Nanobody mutations at the surface of an NTP transferase domain

The target is an NTP transferase domain-containing protein from Actinomycetota. The site spans helices, strands and loops and mixes charged with hydrophobic side chains.

Target sequence: MTATEEIVGLVPAAGYATRLQPLASSKEVLEIRGRPVMSFLLDRMRLAGCSRIRITTRPEKTDVVEYARREGVEVVLAHPESVSDSLLAGLAGLPNDAVALVGFPDTIWEPDDGFVPLLAEIRAGADIVLGLFEVGEPERCDVVEVSPSGEVRRISVKPERAATNLTWGILAARVASLRGLAGWDEPGRYFDALAGTGTLRSLRLGGPYDDAGTPSALTRLASDRVYDETGRRDPA

Starting nanobody sequence: QVQLQESGGGLVQAGGSLRLSCAASGSTLSGKLVGWYRQAPGKQREFVAISKNDLASYAGSVKGRFTISRDNAKNTVYLQMNSLEPEDTAVYYCNVRRFLDSYWGQGTQVTVSA

Co-folded model of the target and the binder:
């Protein structure tokens, strides 16, 4: 018997850039330093061993569709009502024992090999592994509380007052375990329900995490000196 | 300024081998994300291989046949292509990326005859 573990990138790109409207183009393909912002996630998924990447997007987001096709990325056309719906659409037809890597197409983060340690945890027996980053505006994010030993205690979706500055920004998961998103409008709520069950792990990734979905973030990322020579974000 | 020069393309019979080279100038390749991509006429550009340090990953269509490698002393990245098939016919491009910056070579043609 020979089995090759399939690793598939899933990219939920059906959202609208309401904070950037009106725009001539979708935020997933806005250029940062001459590259569409989604290209950073594609690099990271490819470095981790994804030979297939699926983007879920809406038919009217033709710029995203055209870019995905130019990059050889599979396109799943859908009308999802949530991030969970977008991810579930991307799982169609995948084997339950395949591994999915998830990242958001309007984010830039380091290290660029950050999916690799998540995959190592899946191979060591985890069902879902969250990649954690420190962020400056945690109340806009899924906020993760971890024990001193690193176990996930709780995930709060966009809390009024954040208990930590940690958010999950990427993940690796068995496809079977991601199907559990059915019935949850936010992935963070599903993951919170799994906290303490042993099926959910997390790792702190230590590098910067930027969301290009606001005008201020987009302006800062377009500047010449976003990161220092070591790959750390320059102080604002 | 990073500049990239591909070489090593050509015509080869199916089952044959070629080794592509991408020589970099203006910066070292060490610690950078390097990759190979290809584009056949009338088709979309396709990911082939990507590497950083000791990591290397490949598109499913080339896994087991192609190997990305580098020689830091020559500041050069390679793509060894074995068991070539007519479907591998394309212009092959190397790419180097660091943080927000990305650089492409001019491409080299590979043609695999039946």
């Amino acid at each position: 018997m020979t089995a090759t573990e399939e690793i598939v990138g899933l990219v939920p790109a059906a959202g609208y850039a309401t904070r950037l409207q009106p725009l001539a183009s979708s935020k997933e393909v806005l250029e940062i330093r001459g590259r569409p912002v989604m290209s950073f996630l594609l690099d990271r998924m490819r470095l981790a061993g994804c030979s297939r990447i699926r983007i879920t997007t809406r038919p009217e987001k033709t710029d995203v569709v055209e870019y995905a096709r130019r990059e050889g990325v599979e396109v799943v056309l859908a009308h999802p009502e949530s991030v969970s719906d977008s991810l579930l659409a991307g799982l169609a037809g995948l084997p339950n024992d395949a591994v999915a890597l998830v990242g958001f197409p309007d984010t830039i983060w380091e290290p660029d090999d950050g999916f690799v340690p998540l995959l190592a945890e899946i191979r060591a027996g985890a069902d879902i592994v969250l990649g954690l980053f420190e962020v400056g505006e945690p109340e806009r994010c899924d906020v993760v509380e971890v024990s001193p030993s690193g176990e996930v205690r709780r995930i709060s979706v966009k809390p009024e007052r954040a208990a930590t500055n940690l958010t999950w920004g990427i993940l690796a998961a068995r496809v079977a375990s991601l199907r559990g998103l059915a019935g949850w409008d936010e992935p963070g709520r599903y993951f919170d329900a799994l906290a303490g069950t042993g099926t959910l792990r997390s790792l702190r990734l230590g590098g910067p995490y930027d969301d290009a979905g606001t005008p201020s973030a987009l302006t800062r990322l377009a500047s010449d000196r976003v990161y220092d020579e070591t790959g750390r974000r320059d102080p604002a | 300024q990073v500049q990239l020069q591909e070489s090593g393309g050509g015509l080869v019979q199916a089952g044959g081998s070629l080794r592509l080279s991408c020589a970099a100038s203006g910066s070292t390749l060490s610690g950078k994300l390097v990759g190979w991509y290809r584009q056949a006429p009338g088709k979309q550009r396709e990911f082939v291989a990507i590497s950083k340090n000791d990591l290397a990953s490949y598109a499913g269509s080339v896994k087991g046949r192609f190997t990305i490698s580098r020689d830091n002393a020559k500041n050069t990245v390679y793509l060894q292509m074995n068991s070539l098939e007519p479907e591998d016919t394309a212009v092959y491009y190397c790419n180097v990326r660091r943080f927000l910056d990305s650089y492409w070579g001019q491409g080299t043609q590979v043609t695999v005859s039946a």

All structures and binding outcomes here come from computation, not measurement. Numbering is sequential along each chain, not by an antibody scheme. Each candidate is made from, and compared with, the incumbent, the best design so far.

The first candidate is R97N+L100W+D101W, in CDR3. Binder R97 forms a salt bridge with target D43, D101 forms one with target R33, and L100 nestles among target I32, R33, F40, I108, V226 and Y227. The predicted result is a loss in affinity. The pose shifts: N97 hydrogen-bonds to target R35, W100 leaves target F40, and W101 lies against target Y227 and D228. Losing both salt bridges may outweigh the new contacts.

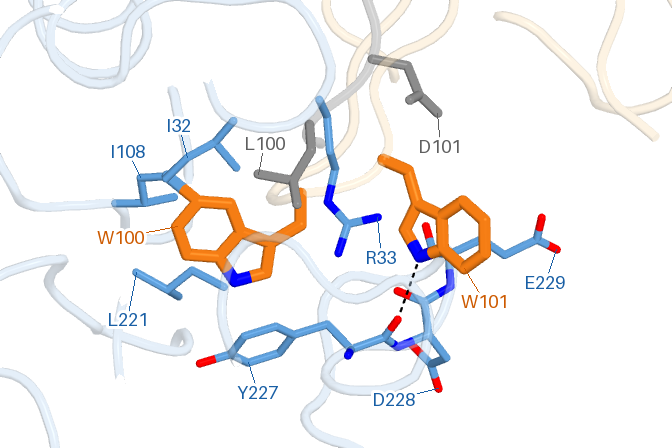
L100W+D101W near target R33, I108, Y227 and D228, with old side chains gray, new ones orange and target residues blue. Each close-up shows one of several predicted models, with close polar atoms joined by dashes; some don't hold up in repeat predictions, and the text doesn't count them.

L33I changes a CDR1 leucine that rests on target D43 and L47. It is expected to give a better binder and becomes the incumbent. I33 keeps both contacts and adds target D112, while a shift in pose lets binder Q44 hydrogen-bond to target R70. Isoleucine branches closer to the backbone than leucine, a shape that may fit better here.

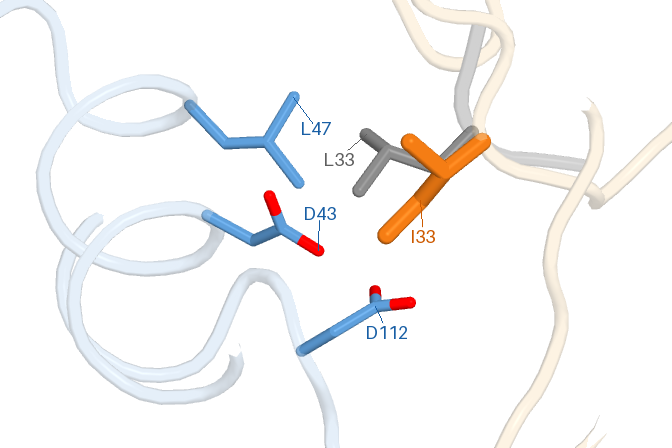
L33I beside target D43, L47 and D112.

In S51N+F99T+L100F, the original S51 grazes target L47, F99 contacts target E110 and G231, and L100 occupies the patch around target F40 and I108. The modeled complex suggests much looser binding. In a shifted pose, N51 stays marginal, the T99 backbone hydrogen-bonds to target R35, and F100 gains target I32 but loses I108 and V226. Poorer CDR3 packing is plausible, though no mutation is isolated.

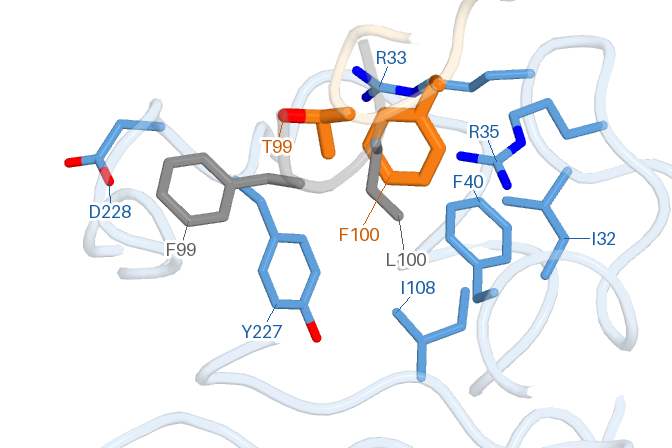
F99T+L100F among target I32, R35, F40 and I108.

R97Q replaces the arginine that pairs with target D43 while lying near the like charge of target R35. The prediction is a large loss in affinity. Q97 hydrogen-bonds to both residues, and binder Q44 loses its bond to target R70. The salt bridge is apparently worth more than relief from the repulsion.

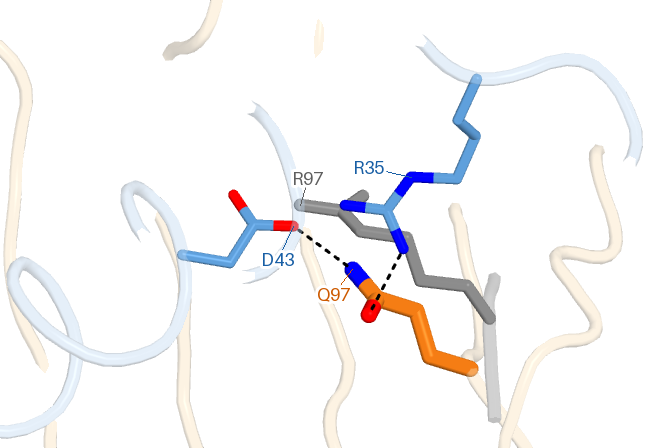
R97Q with target R35 and D43.

I33V+L100F+D101L alters the residue against target D43, L47 and D112, the leucine on the target F40 patch, and the partner of target R33. This candidate is predicted to be a far poorer binder. V33 hardly reaches the target, F100 adds target I32 and L221, and L101 meets target E229 with no salt bridge. Reduced CDR1 packing and the missing charge pair could both contribute.

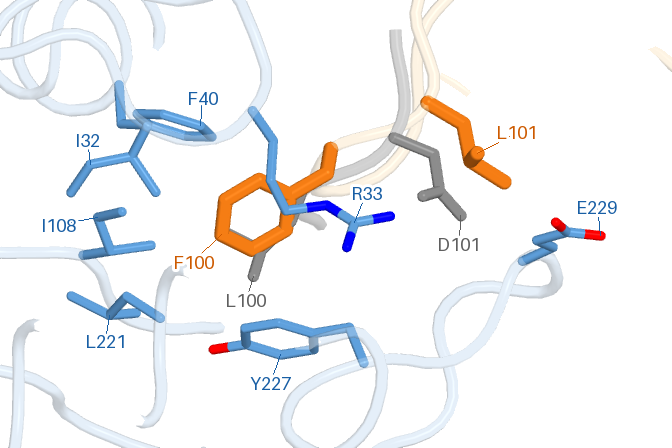
L100F+D101L near target R33, F40, L221 and E229.

I33L+F99Y restores the starting residue where I33 contacts target D43, L47 and D112, and adds a hydroxyl to the ring beside target E110 and G231. Modeling indicates that binding loosens greatly. The pose shifts and L33 loses target D112, while Y99 contacts target I108, W109 and P208 and hydrogen-bonds to E110 and D210. The reversion probably costs something, but the contacts do not explain so large a drop.

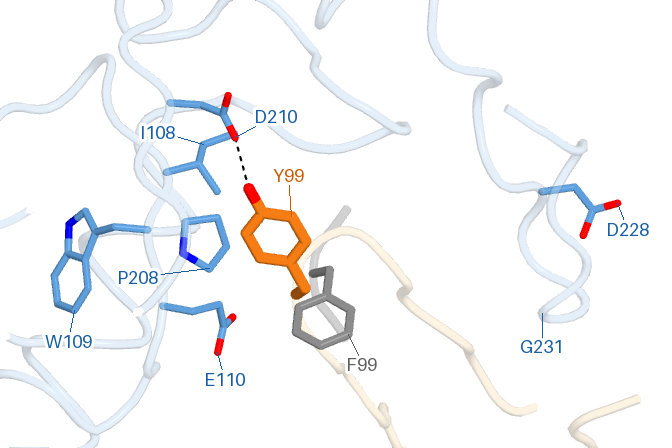
F99Y among target I108, W109, E110, P208 and D210.

L100F alone changes the leucine that touches target R33, F40, I108, V226 and Y227. Computed affinity falls sharply. F100 retains all those neighbors and adds target I32, so its contacts offer no explanation. The patch may accommodate a rigid ring poorly, consistent with the earlier candidates bearing an aromatic residue here.

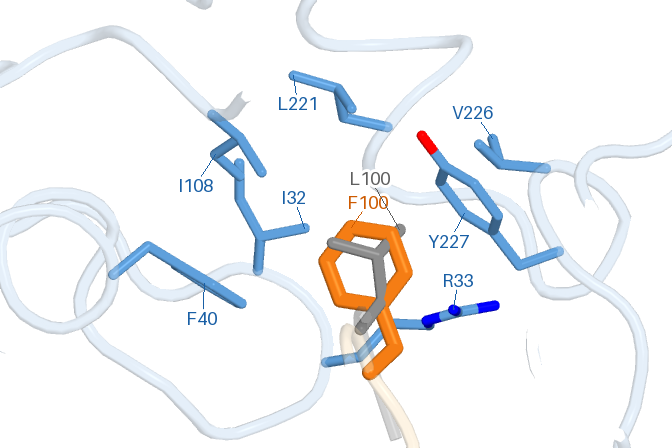
L100F among target I32, R33, F40, I108 and Y227.

In S57I+R98S+F99Y, the original S57 touches target R46, R98 hydrogen-bonds to the backbone of target E229, and F99 meets target E110 and G231. A much poorer binder is expected. The nanobody adopts a different pose, with I57 on target V116, L119 and A120, S98 grazing target L203, and Y99 on target S149 and G150. The relocation suggests that the mutations together undermine the earlier arrangement.

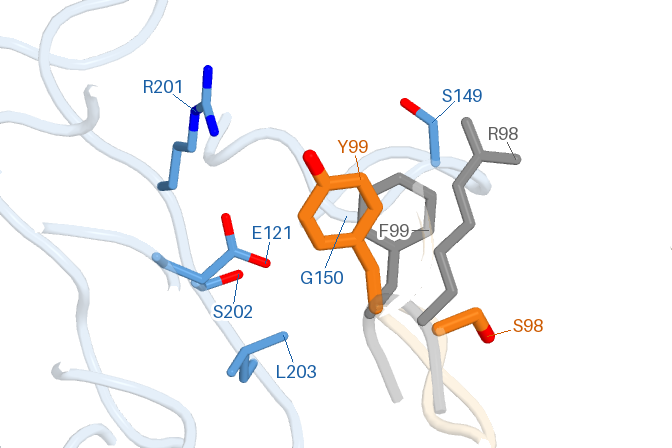
R98S+F99Y near target S149, G150 and L203, with the old binder laid onto the new pose.

I50V+S51T changes CDR2, where I50 lies across target D43, R46 and L47 and S51 brushes target L47. The modeled complex points to far weaker binding. V50 loses target D43, T51 remains peripheral, and the pose shifts. The shorter valine may cover the helix less well, although an effect of threonine on the loop cannot be excluded.

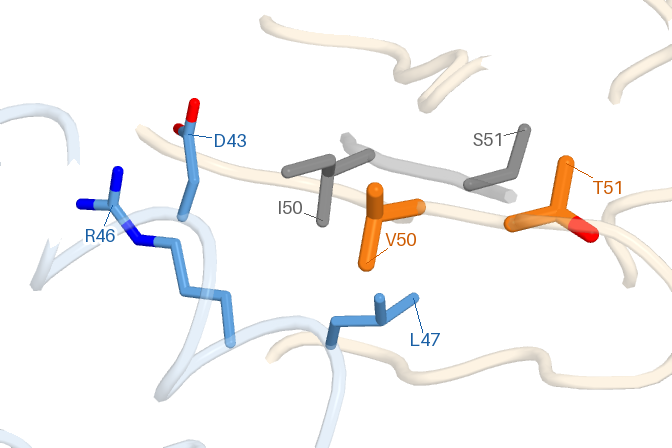
I50V+S51T beside target D43, R46 and L47.

A56T+S57N changes an alanine with no lasting target contact and the serine against target R46. The prediction is a gain in affinity, and both mutations are carried forward. N57 contacts target R46 and G49 and hydrogen-bonds to the backbone of target R46 and C50, while T56 has no stable partner. The amide's reach to the backbone is a likely reason, though neither mutation is tested alone.

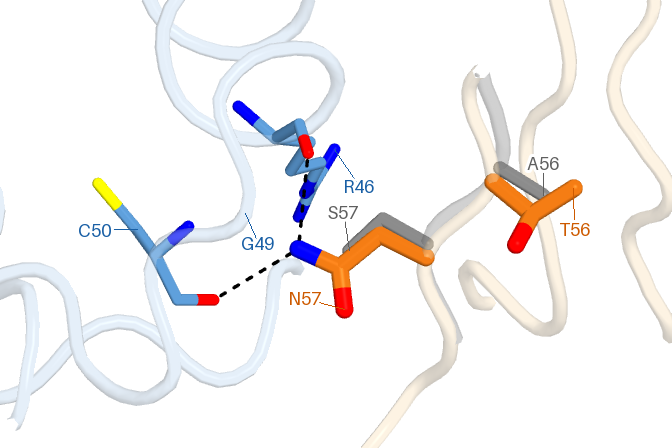
A56T+S57N near target R46, G49 and C50.

In S30I+R98K+S102E, the original S30 has no persistent contact, R98 bonds to the backbone of target E229, and S102 just reaches target R35. This candidate is predicted to be a better binder and becomes the incumbent. E102 forms a salt bridge with target R35, while I30 and K98 hold no steady contacts. The new acid may also offset repulsion between target R35 and binder R97, but the gain belongs to the mutations jointly.

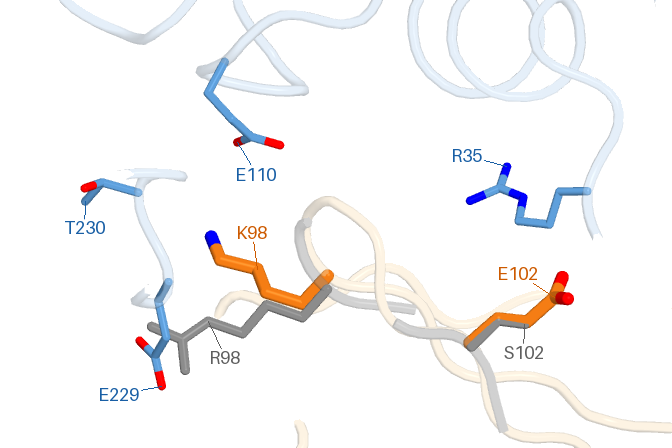
R98K+S102E near target R35, E110 and E229.

R97E+K98H reverses the charge facing target D43 and R35 and replaces a lysine without a regular partner. Modeling suggests that binding weakens greatly. E97 pairs with target R35 but sits near the negative target D43, and H98 only skims target E229. Since binder E102 already pairs with that arginine, a second acid probably adds little while turning attraction to target D43 into repulsion.

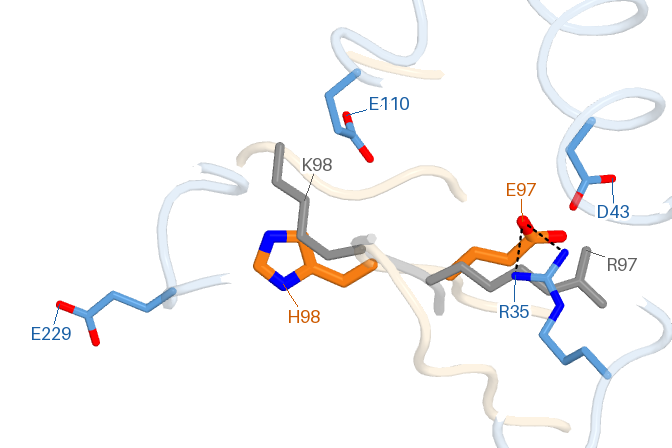
R97E+K98H near target R35, D43 and E229.

L55R+N57E places charges where L55 touches target V116 and N57 bonds to the backbone of target R46 and C50. A large loss in affinity is predicted. No reliable pose emerges, so new contacts cannot be assigned. Glutamate lacks the hydrogen-bond donor of asparagine, and arginine may suit a hydrophobic contact poorly.

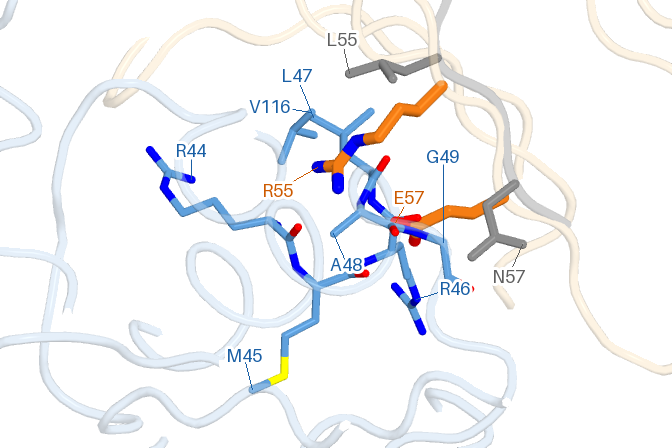
L55R+N57E near target R46, G49 and V116, with the variant laid onto the earlier design's pose.

K52P+R97W replaces a lysine that touches target L47 and pairs with D112 and D113, along with the arginine paired with target D43. The candidate is expected to bind far more poorly. Its placement on the target is uncertain. Both positive charges are gone, and proline may also distort CDR2.

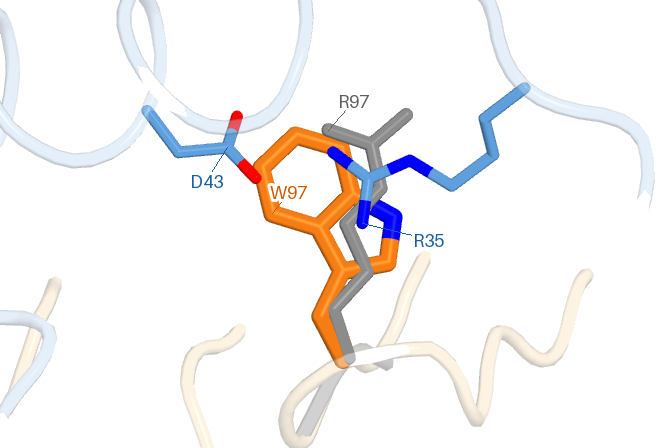
R97W near target R35 and D43, with the variant laid onto the earlier design's pose.

In F99T+L100V, the incumbent's F99 contacts target I108, E110, P208 and Y227, and its L100 contacts target R33, F40, I108 and L221. The modeled complex suggests looser binding. T99 keeps only target Y227, while V100 exchanges target L221 for V226 and Y227. The smaller side chains probably bury less hydrophobic surface.

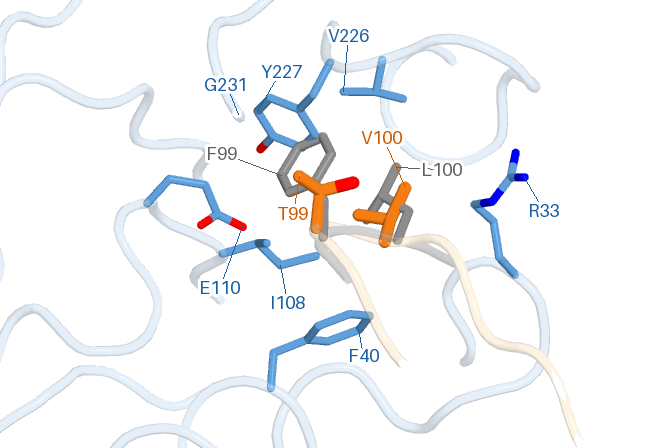
F99T+L100V among target F40, I108, E110 and Y227.

K52Y changes the lysine that rests on target L47 and forms salt bridges with D112 and D113. Predicted affinity drops steeply. Y52 touches the same residues without pairing with their charges, and binder L100 loses target L221. Packing alone seems unable to replace a positive charge at this acidic loop.

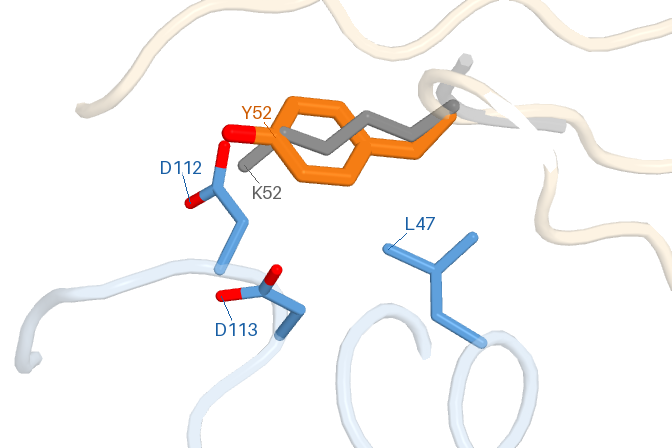
K52Y beside target L47, D112 and D113.

The best design overall carries S30I+L33I+A56T+S57N+R98K+S102E. It is predicted to bind far better than the starting nanobody, and its interface is modeled with confidence.

Final sequence: QVQLQESGGGLVQAGGSLRLSCAASGSTLIGKIVGWYRQAPGKQREFVAISKNDLTNYAGSVKGRFTISRDNAKNTVYLQMNSLEPEDTAVYYCNVRKFLDEYWGQGTQVTVSA

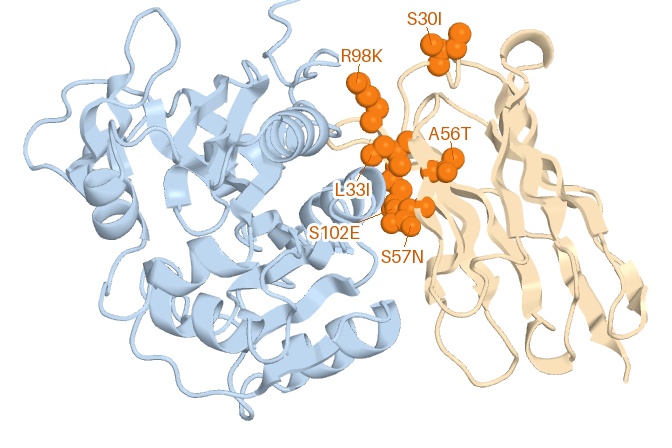
The final complex, with the target pale blue, the binder pale orange and side chains that differ from the start as orange spheres.

The predictions favor a binder that matches the target's charges: K52 against target D112 and D113, R97 against target D43, D101 against target R33, and E102 against target R35. They also favor isoleucines at binder positions 33 and 50 around target L47, phenylalanine at 99 over target I108 and P208, and leucine at 100 on the target F40 patch. Binder N57 supplies an amide to the target backbone and L55 covers target V116, while framework Q44 and F47 meet target R70 and R46, respectively.

The predictions most clearly disfavor removing the positive charge at binder position 52 or 97 and placing an aromatic ring at 100. Smaller side chains at 33, 50 or 99, tyrosine at 99, loss of the acid at 101 and charges at 55 and 57 also fare poorly, though only combined mutations test them. On this surface, charge pairing and side-chain shape appear to matter more than added contacts.